Reshaping an antibody Fv against a PadR family regulator

The target, a PadR family transcriptional regulator from Actinomycetes: MEPLGRIGRATVDVLAVLLDSDRPRWGLEIIKLTGRPSGSVYPLLDRLERAGWVTSEWDDDSDRRGPRRRMYVLTPEGAREAARVRARRSARAGTTPTTRPEAAR

The starting Fv: VH: QVQLVQSGAEVKKPGASVKVSCKASGYTFTDYAIHWVRQAPGQGLEWMGYIVPEDGSTKYNEKFKGKATMTSDTSASTAYMELSSLRSDDTAVYYCARYILRRGGFAYWGQGTTVTVSS VL: DIVMTQSPSTLSASVGDRVTITCKASQSPKYFFAWYQQKPGKAPKLLISDLAGLQSGVPSRFSGSGSGTEFTLTISSLQPDDFATYFCQQINIFRSTFGQGTKLEIK

Co-folded model of the target and the binder:
Amino acid sequence: MEPLGRIGRATVDVLAVLLDSDRPRWGLEIIKLTGRPSGSVYPLLDRLERAGWVTSEWDDDSDRRGPRRRMYVLTPEGAREAARVRARRSARAGTTPTTRPEAAR
Amino acid sequence: QVQLVQSGAEVKKPGASVKVSCKASGYTFTDYAIHWVRQAPGQGLEWMGYIVPEDGSTKYNEKFKGKATMTSDTSASTAYMELSSLRSDDTAVYYCARYILRRGGFAYWGQGTTVTVSS
Amino acid sequence: DIVMTQSPSTLSASVGDRVTITCKASQSPKYFFAWYQQKPGKAPKLLISDLAGLQSGVPSRFSGSGSGTEFTLTISSLQPDDFATYFCQQINIFRSTFGQGTKLEIK
């Protein structure tokens, strides 16, 4: 896994959503949960995948109706580093939480 | 506080069906999956699958596909698991649970529902 | 399919003892690993995960270690509350397999 260099607010938000996930997330869920536009989220996911933080697969579950979904999940190394990013961000910010509910903690 | 409260114990005859409920509170129900885990008497734990309440999508352990049907009612913040064509070896405690990646495991569990299948 | 095999199946020990429970995976887990405690009639309780470490409210006498295909749970000084069944768990993209359990009994 390669480091990302600078980690902007949008990347932190995407990592937080993935780190709170309890199953693979599709791109539209990540967009909804971050509140970030698709034009921002999809390039971030592509960059994260190329750097080895995330993997993705097409959802082949034939029981679901509608178009196939691209599902995203943190790699083990990506999850460990995302947890470090979350911890550093919380320590620096001091107070400002994400917009996500605390129920997942 | 995250809570998962399950329906009470059930006694059923072979060939019947049973529907176990899991009422969730303390979080946004549609944002997270509900997983189901079974434990036969004196045995270990077996992951059965999960349901995503937002869109009703499911993922099943292949062993339980066709046996278990998972659904949810978002207006009631409740997940359900139905077991069909019950056999004596379906006797078990059935748990609902929340997996939390940040915690690295199933951090929240229902109290379990005992399903007994006997003549 | 990754098979998780725990040893021993039953462990007899006294209050104050140091005990170690081992879990072997049939192949190296691709994701994360966790330990659970379960008392009779109760749901399992998450104790330790390799991602997040010791869970809130779990006594510091519990520790986990391991790599590759072999993982251990250690209790440094047994207390009466620790007599229970312990399960290891491997997760691969949120699909779980559990070990068969280790029952820790009073000697």

Antibody residues are marked HC (heavy chain) or LC (light chain) and numbered sequentially along each chain; unmarked residues are the target's. Initially, HC meets the loop around Asp22 and Arg23, while LC covers Pro24, the strand at Val73 and the helix bearing Ala79 and Arg80. All structures and binding outcomes here are computed predictions, not laboratory measurements. Each mutant is built on the baseline, the best design so far.

Should we expect HC p.Tyr50Trp, HC p.Asp55Glu, LC p.Asp50Trp and LC p.Leu51Trp to boost binding? HC Tyr50 grazes Arg23 and Pro24, HC Asp55 salt-bridges Arg69, LC Asp50 hydrogen-bonds through its backbone to Arg80, and LC Leu51 rests against Ala79 and Arg80. No, expect a steep decline. The antibody cannot be placed reliably; two adjacent tryptophans may crowd the helix.

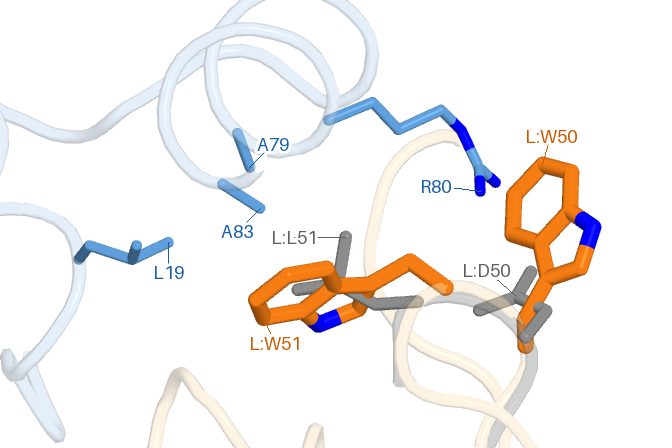
LC p.Leu51Trp and LC p.Asp50Trp are overlaid on the earlier pose near Ala79 and Arg80, with old side chains gray, new ones orange and target residues blue. In every panel, a dashed line is a polar contact in that particular model; the text follows the consensus of the predictions, so the two can differ.

True or false: HC p.Arg102Val with HC p.Tyr108Glu weakens binding? HC Arg102 contacts Leu19 and salt-bridges Asp20, while HC Tyr108 brushes Ala103 and Arg105. True, predicted binding is far weaker. No dependable pose emerges. Valine cannot form that salt bridge, but either substitution could be responsible.

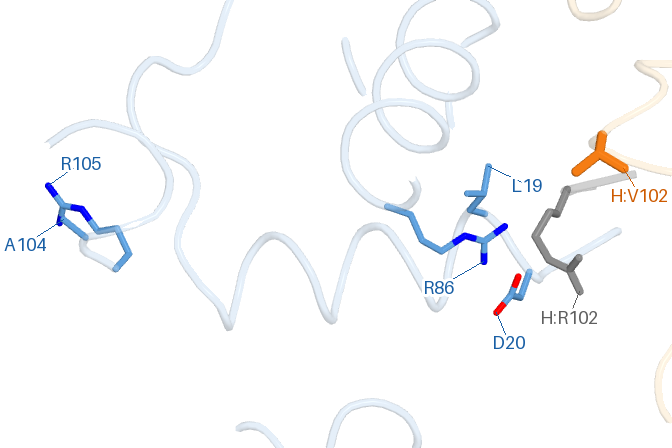
HC p.Arg102Val is shown near Leu19 and Asp20.

Compared with the baseline, do HC p.Tyr32Lys and HC p.His35Glu improve binding? HC Tyr32 leans on Asp22, which HC His35 just reaches. No, predicted binding declines. HC Lys32 gains a salt bridge to Asp22, but the antibody shifts, losing the HC Ala33 hydrogen bond to Asp22 and HC Val52 packing on Arg23. Those losses may outweigh the gain.

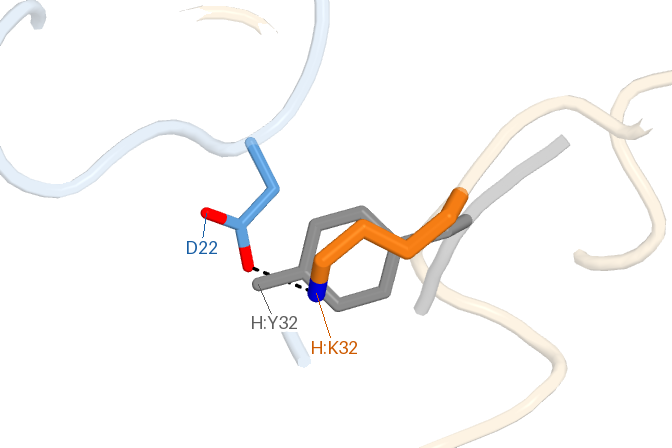
HC p.Tyr32Lys appears beside Asp22, with the old binder overlaid on the new pose.

Assume HC p.Arg98Asn and LC p.Leu51Trp are introduced, replacing a faint Asp22 contact and the packing on Ala79 and Arg80, respectively. Does binding drop? Yes, it is predicted to drop sharply, with no trustworthy pose. LC Trp51 again accompanies a large loss, suggesting excess bulk, although it is never tested alone.

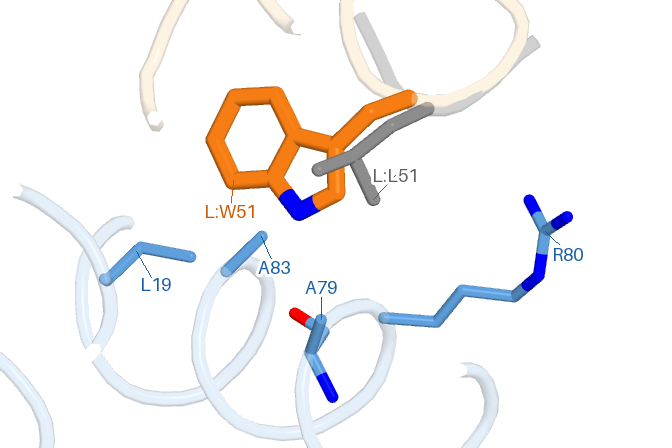
LC p.Leu51Trp is overlaid on the earlier pose near Leu19, Ala79 and Arg80.

Would HC p.Val52Ile, HC p.Ile100Val, LC p.Lys30Asn and LC p.Leu51Phe tighten or loosen the grip? HC Val52 lies against Arg23, HC Ile100 has no stable contact, LC Lys30 skims Pro76, and LC Leu51 covers Ala79 and Arg80. Tighten it, by prediction, and this mutant becomes the baseline. HC Ile52 and LC Phe51 keep the same partners with larger nonpolar side chains, perhaps filling space better. The antibody resettles, trading some earlier polar contacts for salt bridges from HC Glu54 to Arg23 and HC Lys59 to Glu57, plus a hydrogen bond from HC Ser57 to Arg69. No single substitution can take the credit.

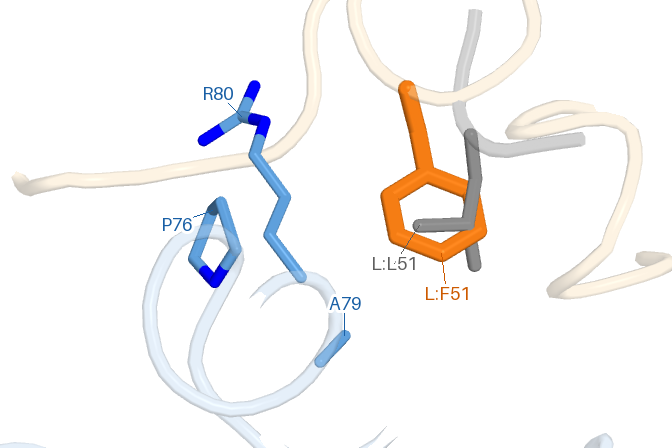
LC p.Leu51Phe is shown with Pro76, Ala79 and Arg80.

Which way does affinity move with HC p.Arg98Tyr, HC p.Tyr99Asn, LC p.Asn30Tyr and LC p.Ile93His? HC Arg98 now salt-bridges Asp22, HC Tyr99 packs against it, LC Asn30 brushes Thr75 and Pro76, and LC Ile93 touches Arg23, Pro24 and Val73. Far downward, as modelled. LC Tyr30 and LC His93 both pack against the target, but HC Tyr98 loses Asp22 and HC Asn99 scarcely reaches it. Releasing this aspartate is a plausible cost.

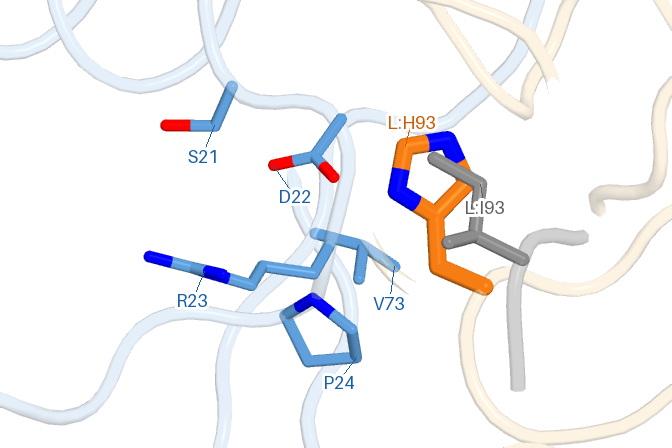
LC p.Ile93His is shown near Arg23, Pro24 and Val73.

Should we expect a boost from HC p.Lys59Arg and LC p.Phe51Glu? The lysine pairs with Glu57, and the phenylalanine lies on Ala79 and Arg80. No, expect a decline. HC Arg59 keeps the bridge and adds contacts with Trp58 and Asp60, whereas LC Glu51 only grazes the helix. Despite the charge on Arg80, this spot seems to prefer nonpolar packing.

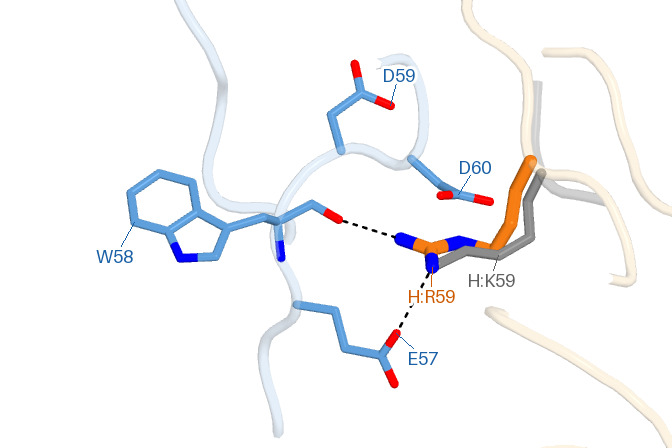
HC p.Lys59Arg is shown with Glu57, Trp58 and Asp60.

True or false: HC p.Gly56Ser with LC p.Phe51Gln binds less tightly than the baseline? The glycine has no lasting target contact, while the phenylalanine covers Ala79 and Arg80. True, computed binding is weaker. HC Ser56 finds no partner, and LC Gln51 hardly meets the helix. Since glutamine is neutral, lost packing explains both polar replacements better than charge does.

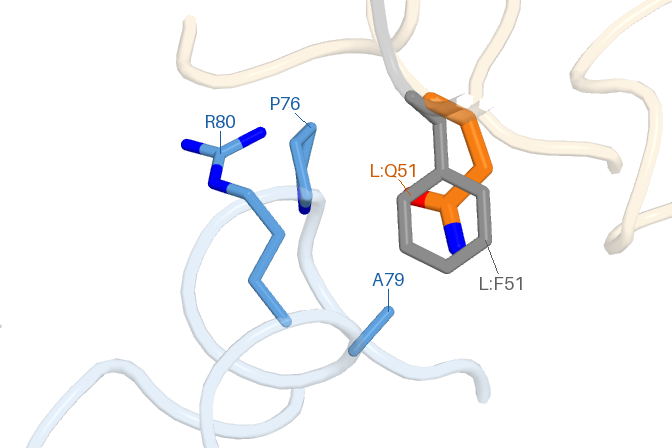
LC p.Phe51Gln is shown with Pro76, Ala79 and Arg80.

Does binding improve over the baseline with HC p.Tyr99His and LC p.Asp50Tyr? HC Tyr99 rests on Asp22, and LC Asp50 salt-bridges Arg80. No, predicted binding declines greatly. HC His99 only brushes Asp22, LC Tyr50 holds Arg80 by just a backbone hydrogen bond, and the shifted pose loses the bridge to Glu57. Lost charge pairing probably contributes.

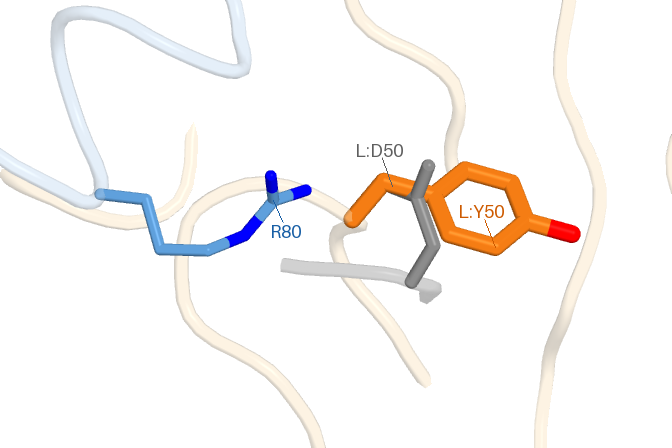
LC p.Asp50Tyr is shown beside Arg80.

Assume LC p.Pro29Ala and LC p.Ile93Leu are introduced, where the proline has no steady partner and the isoleucine meets Arg23, Pro24 and Val73. Does binding drop? No, it is predicted to rise, and both substitutions enter the baseline. LC Leu93 keeps those contacts and adds Asp22. Its different branching may suit the target loop, though LC Ala29, still without a partner, could help by relaxing its own loop.

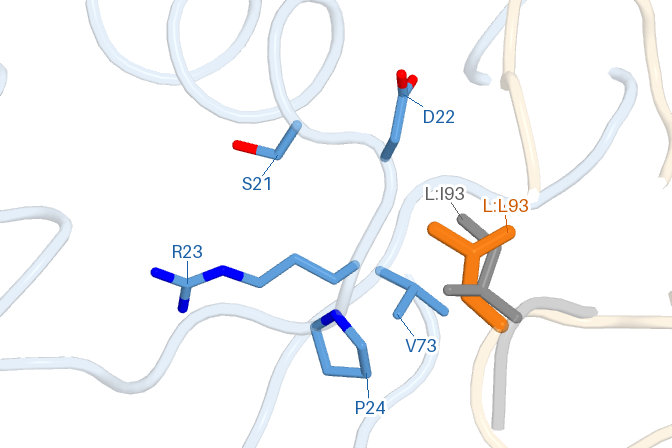
LC p.Ile93Leu is shown with Asp22, Arg23, Pro24 and Val73.

Would HC p.Tyr99Phe and LC p.Phe33Glu tighten or loosen the grip? HC Tyr99 now only skims Asp22, and LC Phe33 has no consistent contact. Neither, by prediction, so the baseline stands. HC Phe99 keeps the light touch, suggesting that the hydroxyl is dispensable, and LC Glu33 remains unengaged.

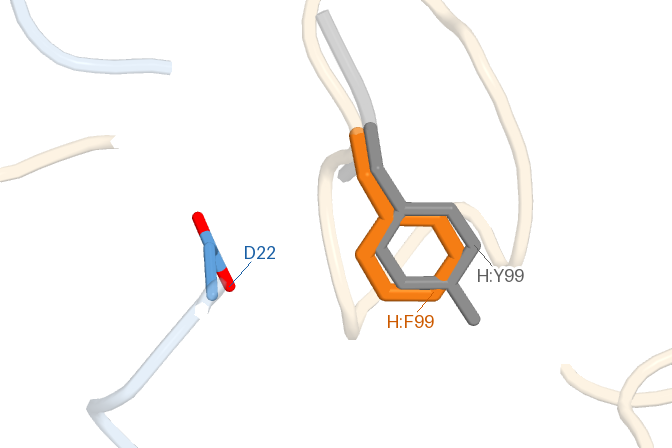
HC p.Tyr99Phe is shown beside Asp22.

Which way does affinity move with HC p.Glu54Leu, HC p.Lys59Arg, HC p.Tyr99Lys and LC p.Phe32Ile? HC Glu54 pairs with Arg23 but sits near like-charged Glu29, HC Lys59 pairs with Glu57, HC Tyr99 grazes Asp22, and LC Phe32 covers Thr75, Pro76 and Ala79. Steeply downward, as computed. With no reliable pose, losing a salt bridge and two aromatic rings is only a possible explanation.

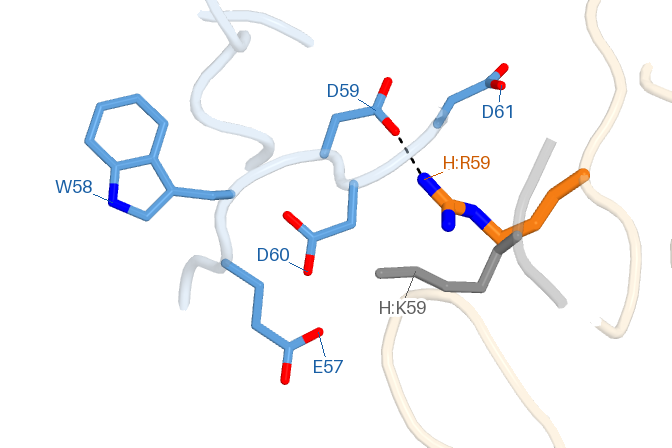
HC p.Lys59Arg is shown near Glu57, Asp59 and Asp61.

Should we expect HC p.Ala33Gln and HC p.Thr58His to boost binding? The alanine just reaches Arg23, and the threonine's backbone hydrogen-bonds to Ser62. No, expect little change; neither is kept. HC Gln33 packs against Arg23 and HC His58 engages Asp61 and Ser62, but HC Tyr50 loses its packing on Pro24 and LC Phe32 on Thr75. Gains and losses may cancel.

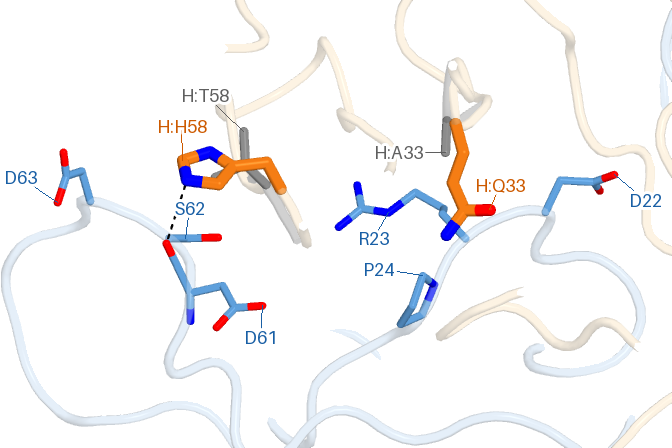
HC p.Thr58His and HC p.Ala33Gln are shown with Arg23, Asp61 and Ser62.

True or false: HC p.Glu54Thr, HC p.Tyr99Lys, LC p.Phe51Leu and LC p.Leu93Ile together weaken binding? In order, the old residues salt-bridge Arg23, brush Asp22, cover Ala79 and Arg80, and pack between the Asp22 loop and Val73. True, predicted binding is much weaker, and no convincing pose remains. Both mutants that remove HC Glu54 and introduce HC Lys99 fare badly, but those effects cannot be separated.

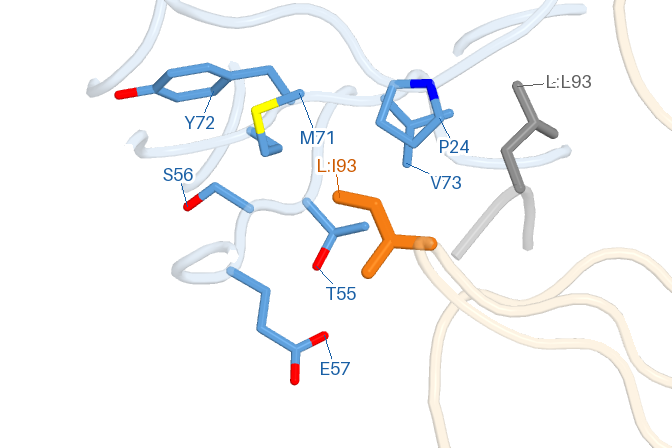
LC p.Leu93Ile is shown near Pro24, Met71 and Val73.

Is binding better than the baseline's with HC p.Ile52Val, HC p.Val100Ser, LC p.Ala29Pro and LC p.Asn30Lys? HC Ile52 rests on Arg23, HC Val100 grazes Asp22, LC Ala29 lacks a partner, and LC Asn30 now packs against Thr75. No, modelled binding declines. HC Ser100 gains a hydrogen bond to Glu102, but LC Lys30 makes only glancing contacts and HC Ser57 releases Arg69, which may tip the balance.

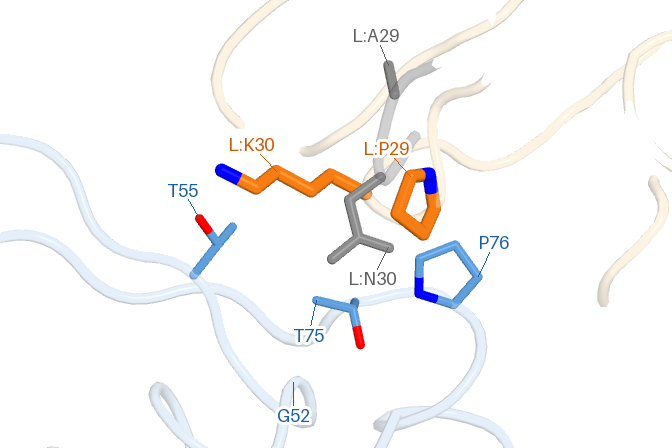
LC p.Asn30Lys and LC p.Ala29Pro are shown near Thr55, Thr75 and Pro76.

The best design carries HC p.Val52Ile, HC p.Ile100Val, LC p.Pro29Ala, LC p.Lys30Asn, LC p.Leu51Phe and LC p.Ile93Leu, and is predicted to bind far better than the starting Fv.

Its sequence: VH: QVQLVQSGAEVKKPGASVKVSCKASGYTFTDYAIHWVRQAPGQGLEWMGYIIPEDGSTKYNEKFKGKATMTSDTSASTAYMELSSLRSDDTAVYYCARYVLRRGGFAYWGQGTTVTVSS VL: DIVMTQSPSTLSASVGDRVTITCKASQSANYFFAWYQQKPGKAPKLLISDFAGLQSGVPSRFSGSGSGTEFTLTISSLQPDDFATYFCQQINLFRSTFGQGTKLEIK

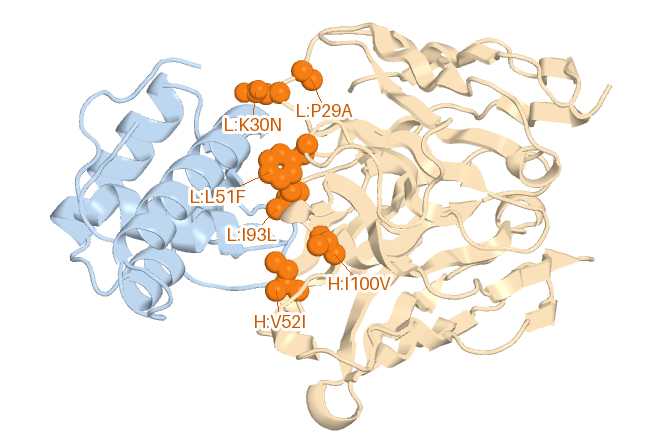
The final complex shows the target in pale blue and the binder in pale orange, with changed side chains as orange spheres.

Against this target, the predictions favor well-sized nonpolar side chains on the light chain: LC Phe51 on Ala79 and Arg80, LC Phe32 around Pro76, and LC Leu93 and LC Phe94 over Pro24 and Val73. On the heavy chain they favor HC Ile52 against Arg23, HC Leu101 against Leu19, and tyrosine or phenylalanine at HC 99 near Asp22. Complementary charges complete the modelled interface: HC Arg98 with Asp22, HC Glu54 with Arg23, HC Asp55 with Arg69, HC Lys59 and LC Arg95 with Glu57, and LC Asp50 with Arg80.

Because every mutant combines substitutions, these preferences are inferences. The predictions argue against tryptophan, glutamate or glutamine at LC 51, aromatic rings at LC 50, and asparagine, histidine or lysine at HC 99, and against giving up established salt bridges for extra contacts elsewhere.